User: The target is an HTH arsR-type domain-containing protein from the Terrabacteria group.

Target sequence: MMSKYENYDLAVNEMSEDELSDLADLFKMFSDSTRIKILYDLLEGEKNVGEITKDLGMNQSAISHQLKLLKTSKLIKSRREGKAMIYSLADDHVKTIIATGKEHIEED

Starting binder: MVEEFLKKFDSLSPEEKEAVLEKGKRILREIYREAKEEGDEDLALNTFGFFAIFHAISESGADKYLPVLFRQAEENPSPAMRRMLRLFLERINQ

Predicted starting complex, target first:
């Protein structure tokens, strides 16, 4: 697969005023490296707390706290699946900004 | 400093602004590579976060959001974000 982010192909230059406001909210989450790590991890797809904790190798209490902050900031969303809470990136424009940044920061 | 960079940028022609944005992306890639080579994960991640938004602003022509990005980086309590910003401002002015 050319990119595991294929569902995030919306172009940034097509953002509406509401979507540009979401960009401002995104600025706030970069004040903490753990939030950046969680958003980066969720580019791979939706995950529960255990999976995120395992991927980041961090204290689960710290991850849960940051997930709450990210959810309150509307950068991630959650849904219930059985007894587990499943987290994902909130919308296509958040996903596109992060995925596009990842692809281009390593360009030559 | 941030204020001086933003004031200068605002006074540039569209072609000059594009050149500065392209140079800025190149500088951020350099900082990211250096951080990765040195094993400095905090610098690499903060540089990535700043780059993602800087790149989005550049590609969308949404230059009015550059002051927001730079002010938030300047006010960021993270030493790594402040170090990234200092390196950027030093290099963009060369």

All structures and binding effects here come from computation rather than measurement.

The first variant has R29K, F51D and N76Y. Binder Arg29 hydrogen-bonds to the target's His104 backbone, touches Ile105 and salt-bridges Glu107. Phe51 rests on target Gly101, His104 and Ile105, and Asn76 on target Ser31. How does it fare?

Model: The calculation strongly disfavors it and finds no reliable pose. Putting a charge on Phe51's largely nonpolar patch may be costly, but the three swaps can't be separated.

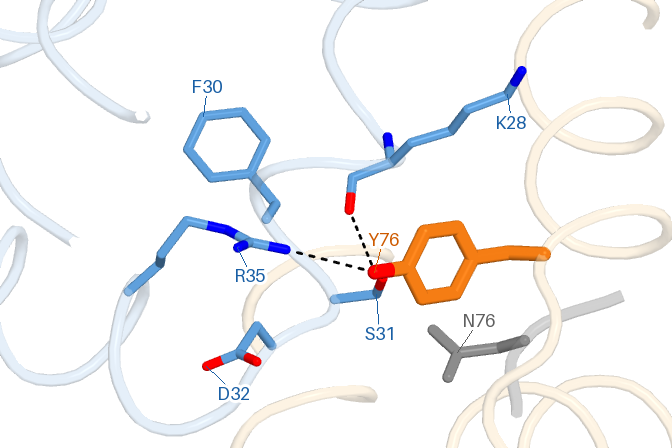
N76Y near target Ser31 and Asp32, with the old side chain gray, the new one orange and target residues blue. The close-ups each come from a single predicted structure, whose polar contacts are dashed; the discussion ignores those that don't recur across predictions.

User: And R29N with F51S, replacing the same arginine and ring?

Model: Also strongly disfavored, with no dependable placement. The short polar replacements probably lack the reach and surface to hold the target's C-terminal end.

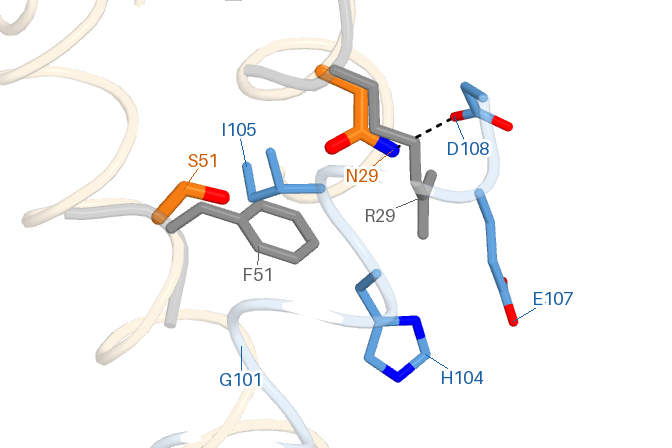
R29N and F51S near target His104, Ile105 and Glu107.

User: What about R29H and N76L, at the contacts with target Glu107 and Ser31?

Model: The pair is disfavored. Leu76 still touches target Ser31, and His29 hydrogen-bonds to the backbone of target Ile105 and Glu107. The salt bridge is gone, a plausible cause.

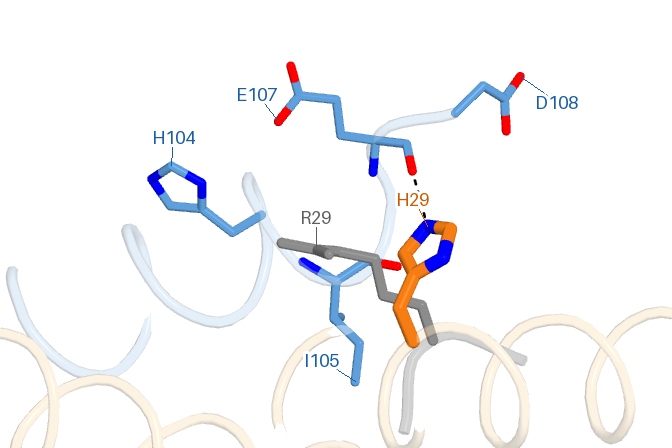
R29H near target His104, Ile105 and Glu107.

User: Next come D42N, N46L and F48V. Asp42 grazes target Ser33, Asn46 hydrogen-bonds to it, and Phe48 lies against target Tyr40, Ile98, Gly101, Lys102 and Ile105.

Model: The calculation has no real preference. Val48 keeps only target Tyr40 and Ile105, Asn42 takes over the Ser33 bond, and Leu46 meets target Ser31. A new salt bridge from binder Lys64 to target Glu17 may help offset the lost packing.

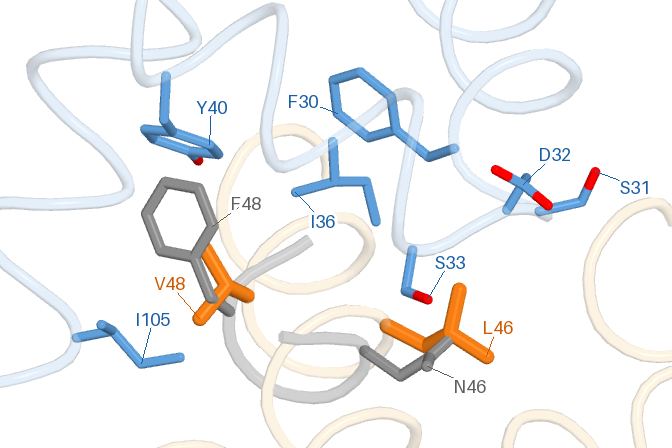
F48V and N46L near target Ser31, Tyr40 and Ile105.

User: What if F48I alone replaces that broadly packed ring?

Model: It comes out about even. Ile48 touches target Tyr40, Lys102 and Ile105, and the Lys64 bridge reappears. A smaller hydrophobic residue seems adequate.

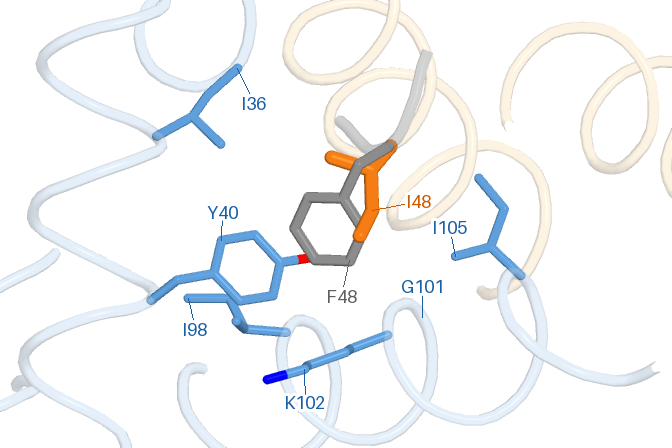
F48I near target Tyr40, Lys102 and Ile105.

User: How about L45D? Leu45 leans on target Ile36 and Lys37.

Model: This swap is favored, and its variant becomes the template. Asp45 still touches target Ile36, salt-bridges Lys37 and hydrogen-bonds to Ser33, which binder Asn46 releases. Beside a lysine and a hydroxyl, a carboxylate apparently fits better than leucine.

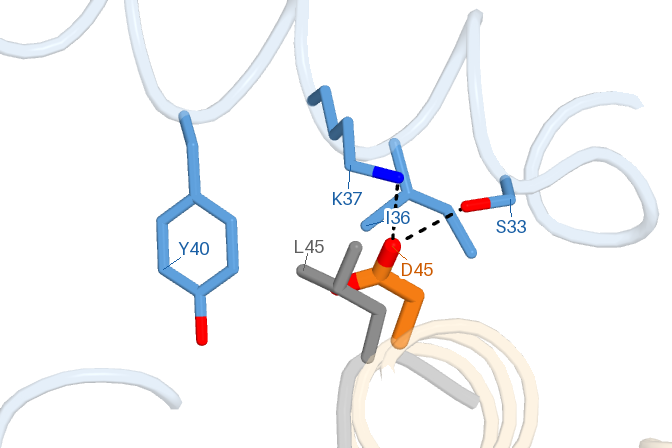
L45D near target Ser33, Ile36 and Lys37.

User: Now F48D and I53V. Phe48 spans the patch around target Tyr40 and Ile105, while Ile53 contacts target Leu23, Leu26, Phe27 and Phe30.

Model: The calculation disfavors this variant. Asp48 salt-bridges target Lys102 but covers less of the patch, and Val53 loses both target leucines. The charge pair probably can't repay the combined loss of hydrophobic contact.

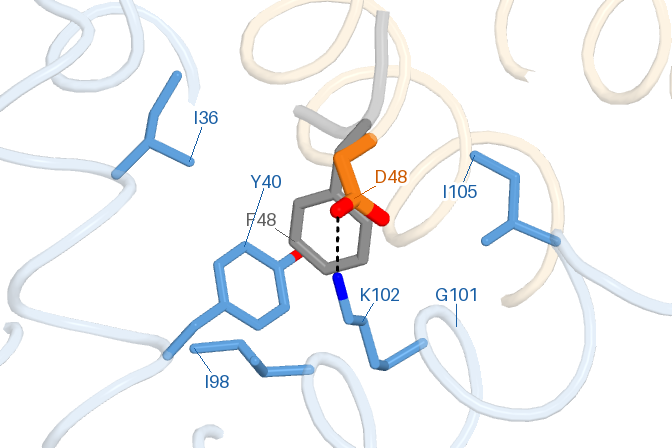
F48D near target Tyr40, Lys102 and Ile105.

User: What does Q72L do? Gln72 sits against target Ala24, Phe27 and Lys28.

Model: Little changes. Leu72 retains target Ala24 and Phe27, suggesting the amide is dispensable.

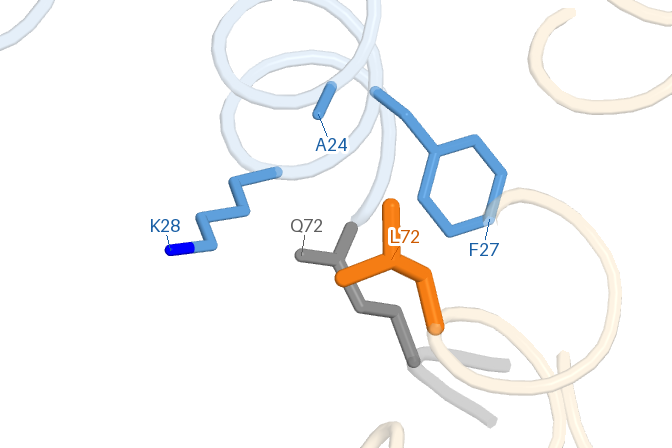
Q72L near target Ala24, Phe27 and Lys28.

User: Consider R29P, E41V and A52I. Arg29 pairs with target Glu107, Glu41 with target Lys37, and Ala52 touches target Phe30.

Model: They are heavily disfavored, leaving no trustworthy pose. Two salt-bridging residues go, proline may disrupt its helix, and isoleucine may crowd target Phe30. Any could contribute.

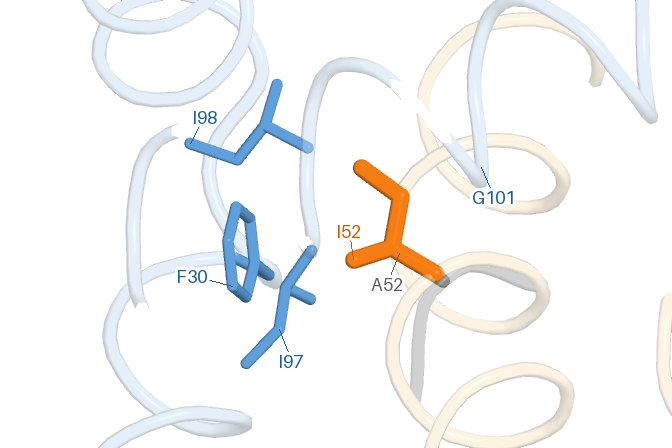
A52I near target Phe30, Ile97 and Ile98.

User: And E41D, F51K and E59D? Glu41 bridges to target Lys37, Phe51 covers target Gly101, His104 and Ile105, and Glu59 brushes target Val12 and Asn13.

Model: The calculation strongly disfavors them and cannot place the binder with confidence. Every variant replacing Phe51 has done this, so I suspect the ring matters, though it never changes alone.

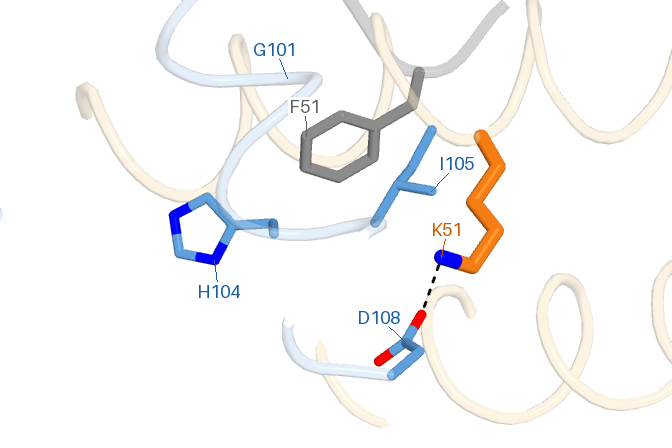
F51K near target Gly101, His104 and Ile105.

User: Next are E59R, Q72V and M81F. Glu59 is barely in contact, Gln72 meets target Ala24, Phe27 and Lys28, and Met81 touches target Phe27.

Model: This combination is favored and becomes the template. Arg59 grazes target Thr100, Val72 lies on target Ala24 and Phe27, and Phe81 reaches target Ser31. Better nonpolar packing may explain it, but this variant alone can't assign credit.

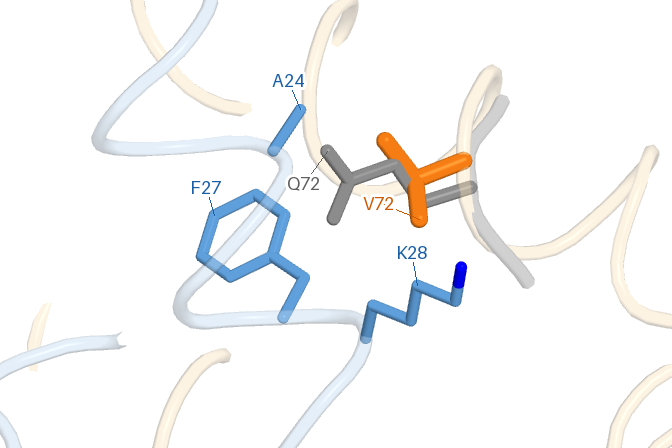
Q72V near target Ala24, Phe27 and Lys28, with the old binder overlaid on the new pose.

User: What about E3Y, Y32H and Y65H? Glu3 has no lasting contact, Tyr32 touches target Ile105 and Glu106, and Tyr65 now touches target Met15 and Leu23.

Model: They are neither favored nor disfavored. Tyr3 stays out of the interface, His32 keeps target Ile105, and His65 meets target Val12 and Leu23. Smaller rings appear to suffice.

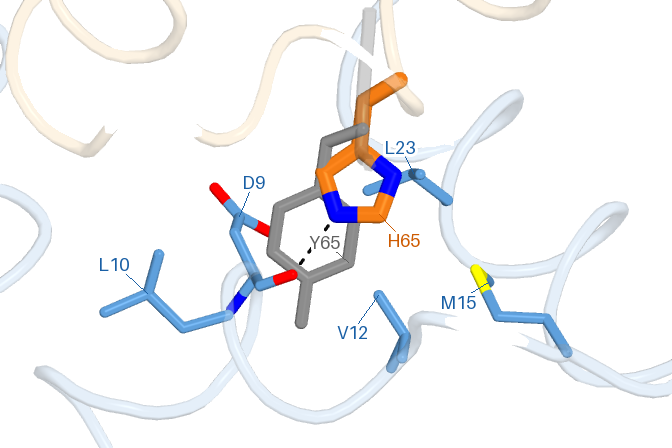
Y65H near target Val12, Met15 and Leu23.

User: Suppose F81M restores methionine where Phe81 touches target Ser31?

Model: The reversal is disfavored. Met81 returns to target Phe27, while binder Ala52 and Ile53 lose target Phe30. This isolates a benefit of Phe81, perhaps in seating the neighboring hydrophobic contacts.

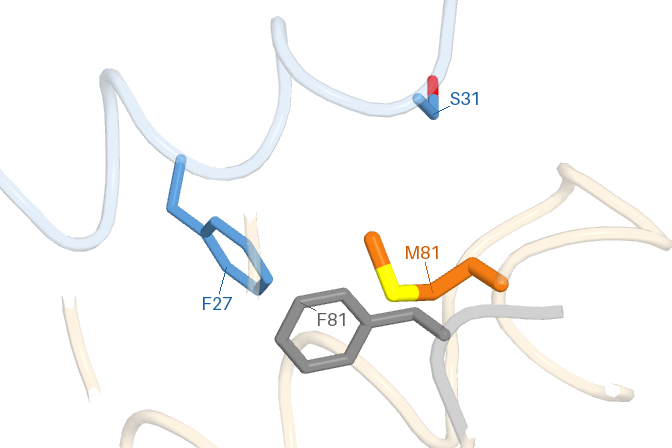
F81M near target Phe27 and Ser31.

User: How do F48T, R59G and N76I fare? Phe48 covers the target's Tyr40 patch, Arg59 skims target Thr100, and Asn76 now hydrogen-bonds to target Ser31.

Model: The calculation disfavors them by a wide margin. Thr48 hydrogen-bonds to target Tyr40 but otherwise keeps only Ile105. Gly59 makes no stable contact, and Ile76 trades its hydrogen bond for packing on target Phe27 and Ser31. Valine kept the same partners at 48 without an overall penalty, so threonine's polarity, a helix loosened by glycine or the lost bond may be responsible.

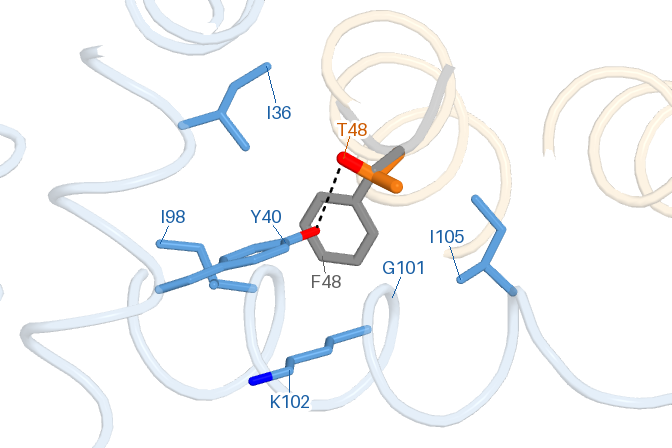
F48T near target Tyr40 and Ile105.

User: And Y32F, where Tyr32 rests on target Ile105 and Glu106?

Model: It is effectively neutral. Phe32 keeps both contacts, so the hydroxyl seems unnecessary.

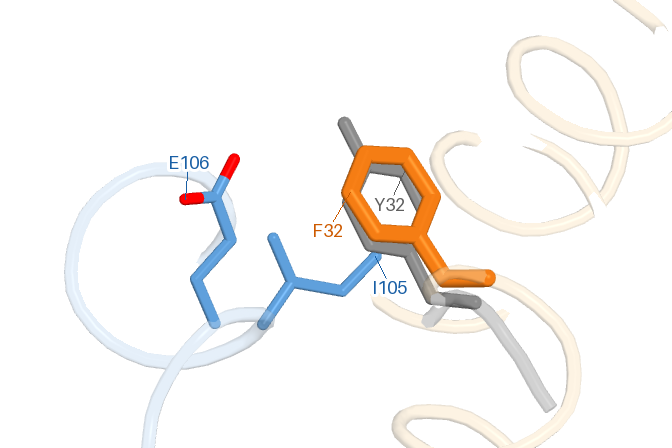
Y32F near target Ile105 and Glu106.

User: What about R59N, replacing the arginine that grazes target Thr100?

Model: The prediction hardly moves. Asn59 has no persistent contact, suggesting that arginine contributes little here.

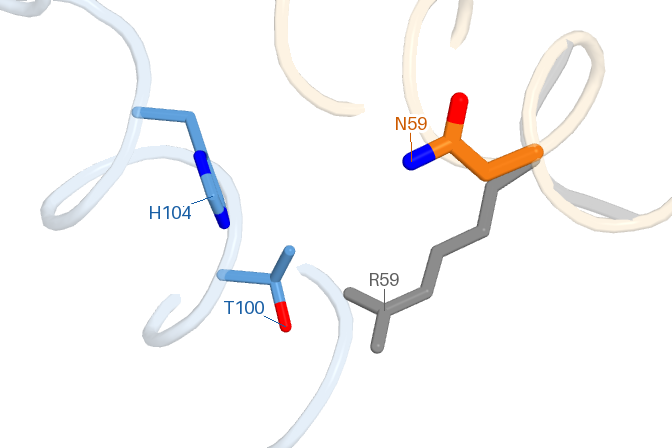
R59N near target Thr100 and His104.

User: Now A56Q and Y65K. Ala56 only just reaches target Ile97, and Tyr65 lies on target Met15 and Leu23.

Model: The calculation favors the pair, making this the template. Gln56 packs against target Ile97, and Lys65 keeps both of tyrosine's partners. Binder Asp42 also gains a hydrogen bond to target Ser33, and binder Val68 reaches target Leu20. Glutamine's extra length may fill a gap, though neither swap is tested alone.

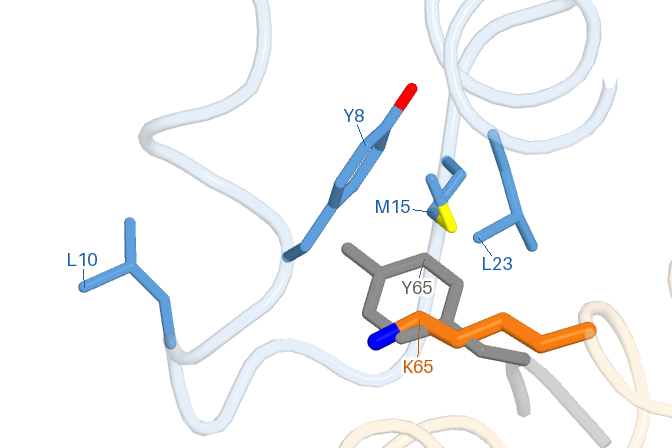
Y65K near target Met15 and Leu23.

User: What of R33K, R71Y and V72L? Arg33 brushes target Asp108, Arg71 has no steady partner, and Val72 touches target Ala24, Phe27 and Lys28.

Model: The calculation rates it about level with the template. Lys33 has no lasting contact, Tyr71 finds target Tyr8, and Leu72 reaches target Leu23. However, binder Lys65 loses both partners and Val68 loses target Ala24, so gains and losses may cancel.

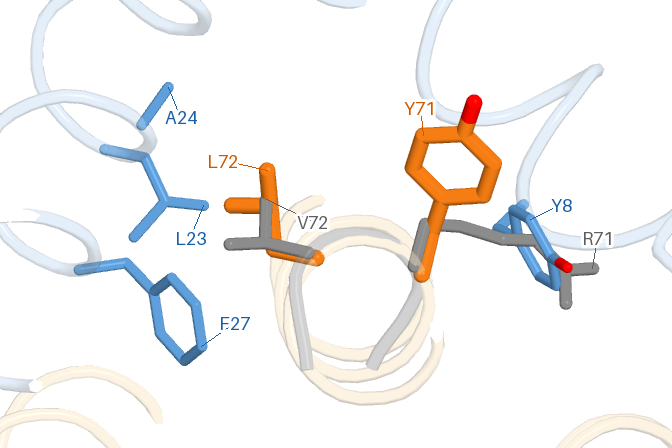
V72L and R71Y near target Tyr8, Leu23 and Phe27, with the old binder overlaid on the new pose.

User: Which design is best overall?

Model: The template carrying L45D, A56Q, E59R, Y65K, Q72V and M81F. The calculation favors it strongly over the start and is confident in its interface.

Final binder: MVEEFLKKFDSLSPEEKEAVLEKGKRILREIYREAKEEGDEDLADNTFGFFAIFHQISRSGADKKLPVLFRVAEENPSPAFRRMLRLFLERINQ

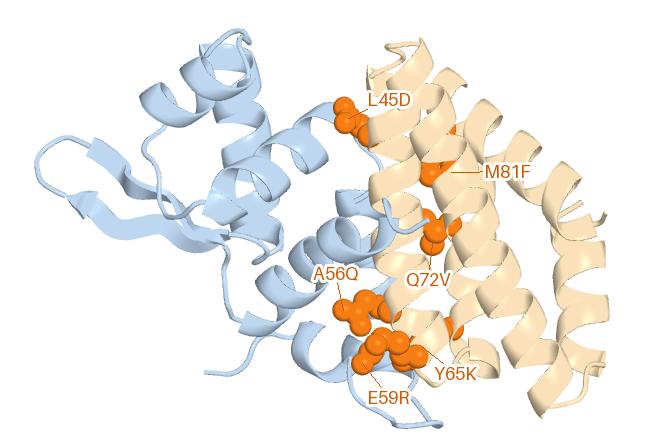
The whole final complex, with the target pale blue, the binder pale orange and side chains that differ from the start as orange spheres.

User: So what does this target want from a binder?

Model: The predictions favor hydrophobic cover on two patches. Binder Ala52, Ile53, Leu69, Val72 and Phe81 gather around target Phe27 and Phe30, with phenylalanine preferred to methionine at 81. Binder Phe48 and Phe51 flank target Ile105, and isoleucine can serve at 48.

They also favor matched polar partners: binder Asp45 and Glu41 against target Lys37, Asp45 and Asp42 at target Ser33, Arg29 at target Glu107, and Asn76 at target Ser31. Gln56 against target Ile97 may help, while binder positions 32, 59, 65 and 72 tolerate some variety.

The predictions discourage replacing binder Arg29 or Phe51, or putting small polar residues at 48, although all that evidence comes from combined swaps.